The surface that the nanobody covered on the stress response regulator gls24 homolog from Levilactobacillus ran from one face of a helix across a loop and onto a strand. It combined a hydrophobic patch with acidic and basic side chains. Nothing was tested at the bench, so all structures and changes in binding described here are computed predictions.

Target sequence: MLFDDAVLEKIAGKAAMNVPGVLALQGNLIENLSDRLTDGEQPQIGVSVDANQERQTVALELTALLAYGKRAEAIFDQLVDQITRDVKTMTGFQITQIKLRVKDLLTKEEWAQAEAKRAGKKPKKES

Starting nanobody: QVQLVESGGGLVQAEGSLRLSCLVSGDTPNIIYMGWYRQAPGKQREFVARILSDGTTSYADSVRGRFTISKDNSKKTLYLQMGSLQPEDTAVYYCRLSNSDSYWGQGTQVTVSS

The predicted pose of the binder on its target:
């Protein structure tokens, strides 16, 4: 049975979002935080896979925004455990490599502001 | 069956050095990473150091610059070179191997006297 890269990316991405301390994968919030546009490329999902259908193996790179104050190393351990479990359970594929690119660490306040911009709300200065 | 056996622990004076070893036996395809963790009495187990399959390393802030993780693939052995040891480094040190499954060793005691 063959699984398209997009299926593997979706499973890994949803698994990553279940890990406490992962706020977002890159491409979900980059425009809100950096006010940048990416032309002709597709880095917006924040999960990149390199799959071998014959061997049923996959290598992954994730790009994520993490919560400030959480231990990034503990988040990484949980990411590996969750992603390998879900990919193996749903597809039978084995993970050969996981890399985590930490794009930023956001405080609770920074994350709230990013969410407000994504929702189209106008932040107000308040005293 | 995959087994991890730590060795090289012991009693050492503050500012001393130790080298921990973790011998891997069994078939270990598709290693994602190997690492060292430690648990002091009454505390939760904490991350110390990690080495990815491509050789990329990471360290806890408390050990950065003092500890060095390395591996020798031909000997199937993971190392932790620990320098400038302090009493706060006293703990049981565990080796971990992660592929599609997660494996732990039984641990080796490191005691740093002042």
């Amino acid at each position: 049975m063959l699984f398209d890269d997009a299926v593997l990316e979706k499973i890994a991405g949803k698994a990553a979002m279940n890990v406490p301390g992962v706020l977002a994968l890159q491409g979900n919030l980059i425009e809100n935080l950096s006010d940048r546009l990416t032309d002709g490329e597709q880095p917006q999902i924040g999960v990149s896979v390199d799959a071998n259908q014959e061997r049923q193996t996959v290598a992954l790179e994730l790009t994520a925004l993490l919560a400030y104050g959480k231990r990034a190393e503990a988040i990484f351990d949980q990411l590996v455990d969750q992603i390998t479990r879900d990919v193996k359970t749903m597809t039978g594929f084995q993970i050969t490599q996981i890399k985590l690119r930490v794009k930023d660490l956001l405080t609770k306040e920074e994350w709230a502001q990013a969410e407000a911009k994504r929702a189209g709300k106008k932040p107000k200065k308040e005293s | 069956q995959v087994q991890l056996v730590e060795s090289g622990g012991g009693l050492v004076q503050a500012e001393g050095s130790l080298r921990l070893s973790c011998l891997v036996s069994g078939d270990t395809p598709n290693i994602i990473y190997m690492g060292w963790y430690r648990q002091a009495p009454g505390k939760q187990r904490e991350f110390v150091a990690r080495i990815l399959s491509d050789g990329t390393t990471s360290y806890a802030d408390s050990v950065r610059g003092r500890f060095t993780i390395s591996k020798d693939n031909s000997k199937k052995t993971l190392y932790l070179q620990m320098g400038s040891l302090q009493p706060e480094d006293t703990a049981v040190y565990y080796c971990r191997l992660s592929n599609s499954d997660s494996y732990w060793g039984q641990g080796t005691q490191v005691t740093v006297s002042s």

Residues are numbered sequentially along each chain, not by an antibody scheme. At the outset, the binder's I32, Y33 and L52 lay against the hydrophobic patch, formed by the target's F76, V80, I95 and I98. The binder's R50 and R96 faced the acidic residues of the helix, while its D54 and D101 paired with the target's K99 and K88. Each trial made one edit to the parent sequence, meaning the best design up to that point.

The first trial made Y33F in CDR1, and the modelled interface improved. Tyrosine had rested against the target's F76 and V80 and hydrogen-bonded to D77. Phenylalanine kept the packing and gave up the bond, which may have cost little because D77 had other partners in the binder's Y37, R50 and R96. Elsewhere, the binder's S53 gained a hydrogen bond to the backbone of target T96, and R50 stopped packing against E73. Y33F was carried forward into the parent sequence.

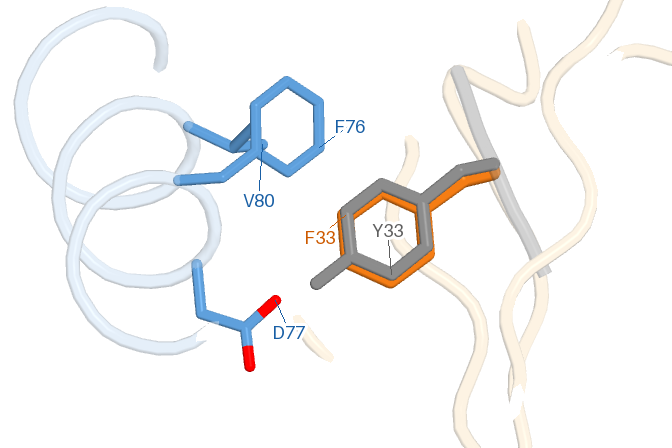
Y33F beside the target's F76, D77 and V80, with the old side chain gray, the new one orange and target residues blue. Here and below, any dashes link polar atoms that lie close in one sampled model; the text goes by what most predictions agree on, which may be fewer bonds.

With I31F, also in CDR1, the modelled interface deteriorated sharply. Isoleucine had only grazed the target's T96, and the variant could not be placed on the target with confidence. So little contact does not explain the loss, though the isoleucine may have helped to shape its loop.

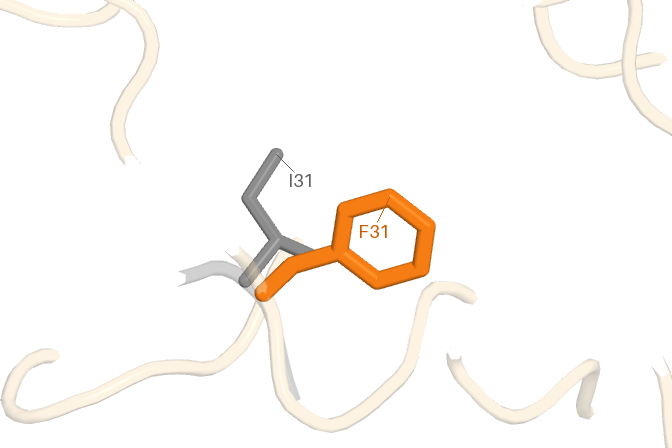
Close-up of I31F, with no target residue near enough to be drawn.

R50N in CDR2 caused a large deterioration of the modelled interface. Arginine had formed a salt bridge with the target's D77, hydrogen-bonded to the backbone of E73 and lain against F76. Asparagine, shorter and uncharged, probably could not do all three jobs, and no reliable pose emerged.

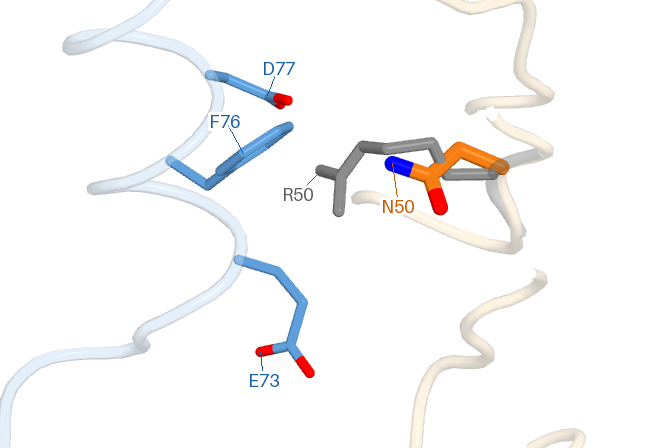
R50N laid onto the parent's pose, with the target's E73, F76 and D77.

The modelled interface also deteriorated greatly when R96Y was tried in CDR3. The binder's arginine had made salt bridges to both D77 and D81, one turn apart on the target helix. Tyrosine offered no positive charge to this acidic pair, a likely reason why the variant's placement was uncertain.

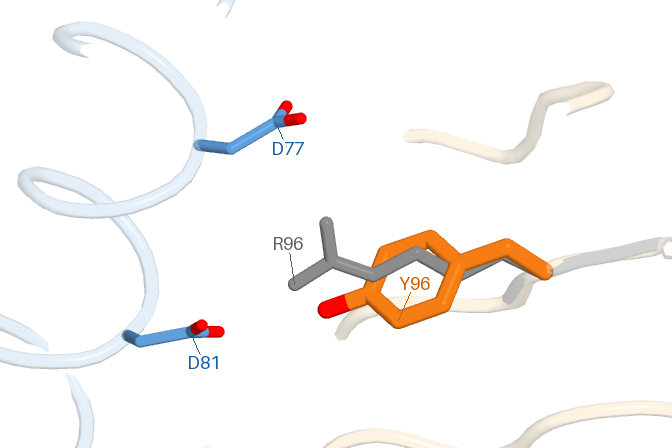
R96Y superposed on the parent's pose, next to the target's D77 and D81.

In the trial of S98Y, further along CDR3, the modelled interface deteriorated severely. The small serine had just brushed the target's V80, and tyrosine gave no dependable pose. A residue that makes little contact may still have little room around it.

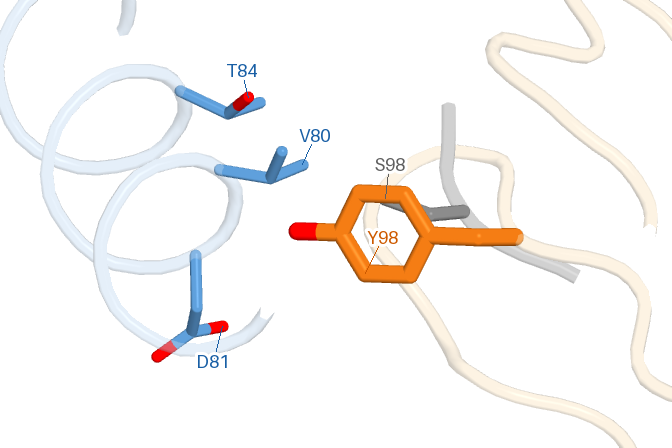
S98Y with the target's V80, D81 and T84.

I32M in CDR1 led to a steep deterioration in the modelled interface. Isoleucine had nestled among the target's V80, I95 and I98, whereas the methionine variant had no convincing placement. Both residues are hydrophobic, so shape probably mattered: a compact, branched side chain may have filled this spot better than a long, flexible one.

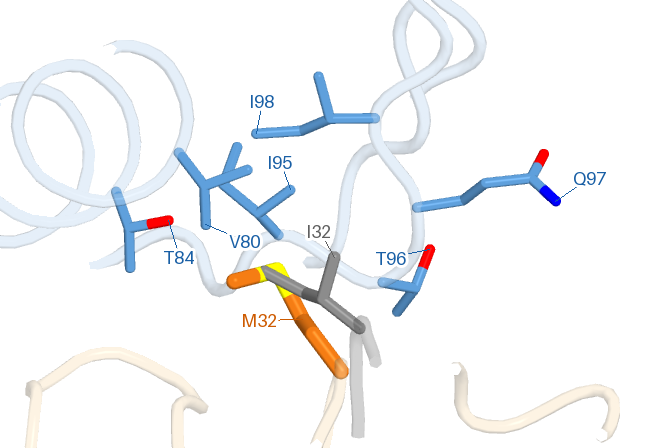
I32M among the target's V80, T84, I95, T96, Q97 and I98.

For N30I, in the same loop, the modelled interface deteriorated. Asparagine had contacted the target's T96, and isoleucine touched Q94 as well. The binder's I32 and the backbone of its N99 also picked up contacts with target T84. However, the binder's S100 lost its hydrogen bond to Q94, and D101 lost its salt bridge to K88. The added contacts apparently did not make up for these polar ones.

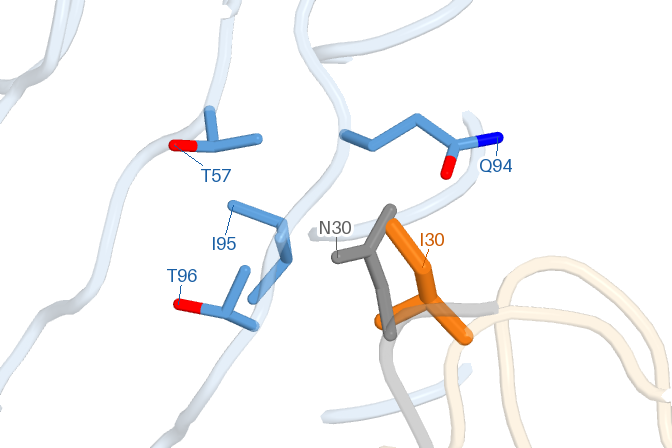
N30I near the target's T57, Q94, I95 and T96.

Returning to CDR3 with S98F, the modelled interface deteriorated markedly. Serine's light touch on the target's V80 again gave way to an unreliable pose. Since phenylalanine lacks tyrosine's hydroxyl, the bulky ring they share was the likelier problem.

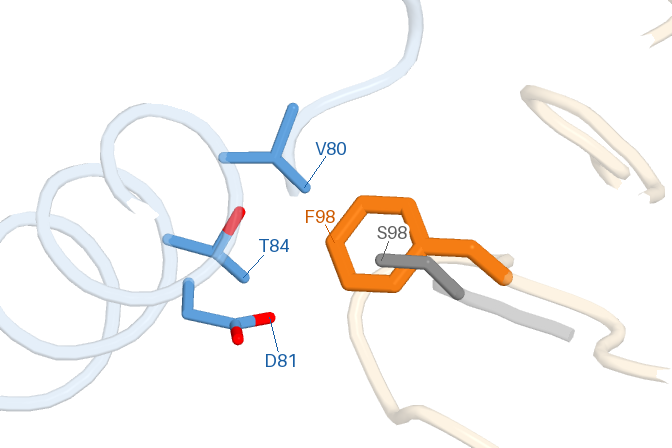
S98F alongside the target's V80, D81 and T84.

A large deterioration of the modelled interface followed S100R in CDR3. In the parent sequence, serine had hydrogen-bonded to the target's Q94 and to the backbone of I95. The arginine variant could not be positioned reliably. Its side chain may have been too long for those close bonds, and its charge may have been unwelcome near the target's K88.

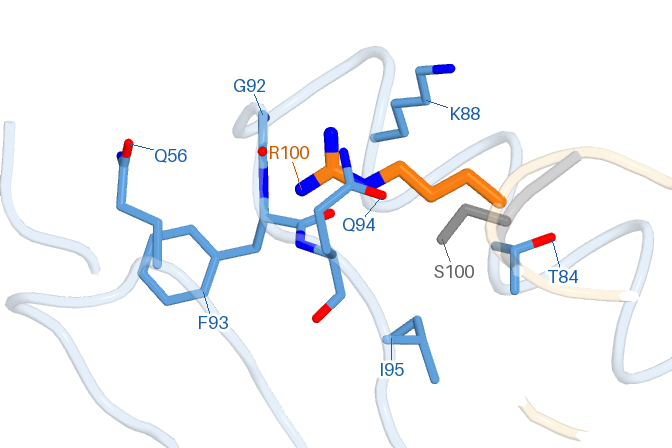
S100R laid onto the parent's pose, with the target's Q56, T84, K88, G92, F93, Q94 and I95.

R96T made the modelled interface deteriorate drastically. It removed the arginine that had bridged the target's D77 and D81, and no trustworthy pose remained. A small neutral residue had now fared as poorly as a large one, suggesting that this position needed both reach and positive charge.

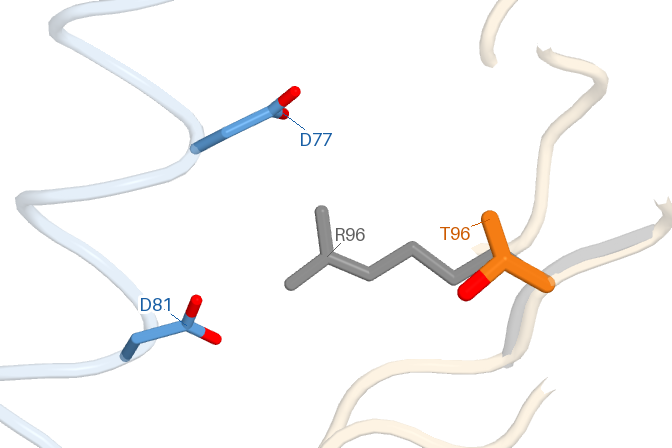
R96T superposed on the parent's pose, with the target's D77 and D81.

When S102K was tried in CDR3, the modelled interface deteriorated heavily. Serine had made only marginal contact with the target's D81. Lysine might seem a natural partner for that aspartate, yet the variant's pose was left in doubt. The contacts do not show why.

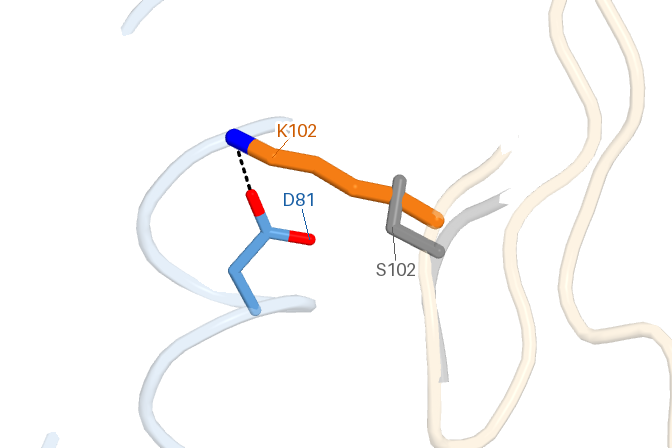
S102K and the target's D81.

With S98N the modelled interface deteriorated, though less than with the aromatic residues at that position. Where serine had skimmed the target's V80, asparagine formed a hydrogen bond to D81, but the binder's S100 lost its bond to Q94. All three replacements were larger than serine, so extra volume here may have displaced CDR3.

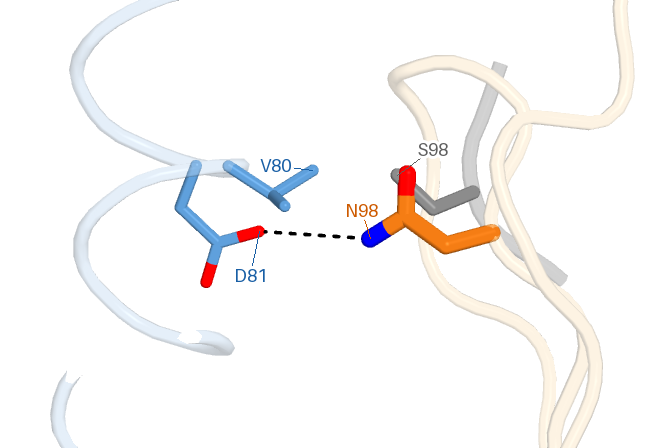
S98N next to the target's V80 and D81.

S100G brought a major deterioration of the modelled interface. Serine had bonded to the target's Q94 and the I95 backbone, and with glycine the complex could not be modelled confidently. Glycine has no side chain to offer for hydrogen bonding, and it may also have loosened the loop.

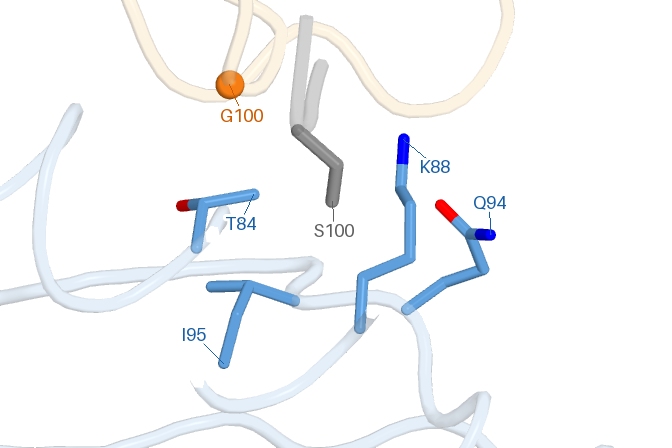
S100G with the target's T84, K88, Q94 and I95.

With S100N, the modelled interface improved greatly. Asparagine kept serine's hydrogen bonds to the target's Q94 and the backbone of I95, and added packing against T84, Q94 and I95. Taken with the arginine and glycine results, this suggested a niche for a modestly sized, neutral polar group, which asparagine filled more completely than serine. S100N joined Y33F in the parent sequence.

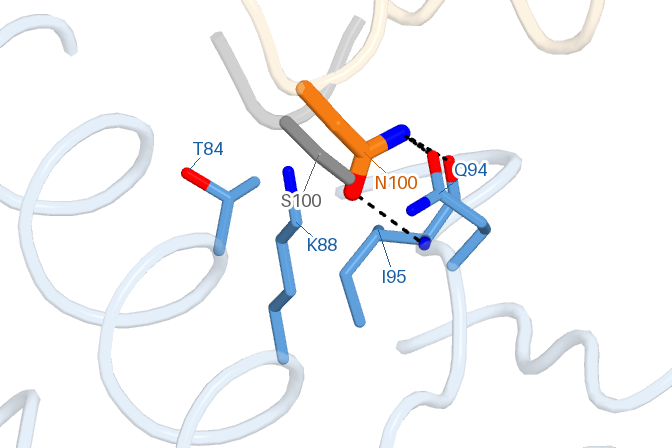
S100N amid the target's T84, K88, Q94 and I95.

On this new parent sequence, N30S in CDR1 caused the modelled interface to deteriorate. Serine still lay against the target's T96, as asparagine had, but the binder's N100 lost its hydrogen bond to Q94. Both replacements of N30 had thus cost the bond from position 100 to Q94, hinting that N30 supported it indirectly.

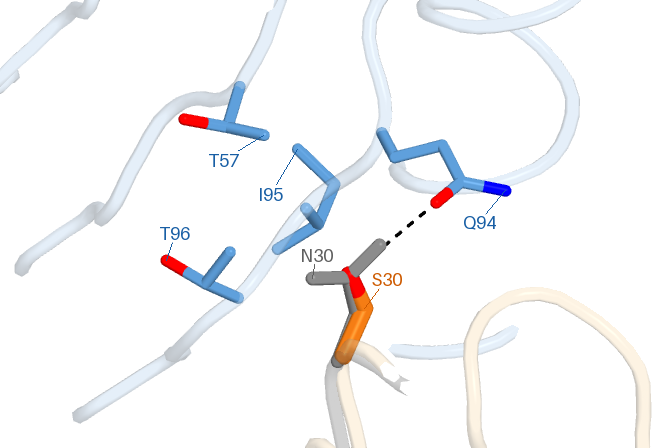
N30S near the target's T57, Q94, I95 and T96.

T56D in CDR2 left the modelled interface essentially unchanged. Threonine had scarcely reached the target's K99, and aspartate formed a salt bridge with it. That lysine was already paired with the binder's D54, so a second acidic partner may have added little. The edit was not kept.

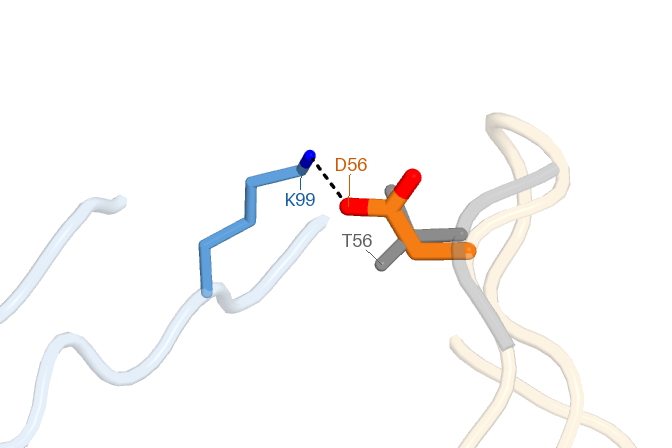
T56D and the target's K99.

The best design overall carried Y33F and S100N. Its modelled interface was greatly improved over the start and was predicted with confidence.

Final nanobody: QVQLVESGGGLVQAEGSLRLSCLVSGDTPNIIFMGWYRQAPGKQREFVARILSDGTTSYADSVRGRFTISKDNSKKTLYLQMGSLQPEDTAVYYCRLSNNDSYWGQGTQVTVSS

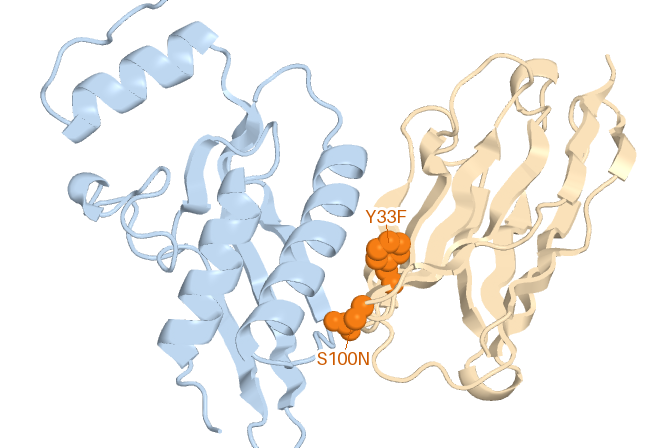
The whole final complex, with the target pale blue, the binder pale orange and the side chains that differ from the start as orange spheres.

Against this target, the predictions favored a hydrophobic center with well-fitted polar groups around it. The target's F76, V80, I95 and I98 were best covered by the binder's branched I32 and aromatic F33, with L52 alongside. The acidic helix face called for arginines at binder positions 50 and 96, both engaging D77 and the latter also D81. At the target's Q94 and I95, the predictions favored asparagine at binder position 100, which both hydrogen-bonded and packed, with N30 retained nearby. The binder's Y37, F47, S53 and D54 completed the interface but were not varied.

The predictions disfavored replacing either arginine with a neutral residue, enlarging S98, putting methionine at position 32, or using glycine or arginine at position 100. They also argued against I31F and S102K, although those positions made little contact. An extra hydrogen bond or salt bridge was not enough in itself, and the largest predicted gain came from adding packing while preserving the hydrogen bonds already there.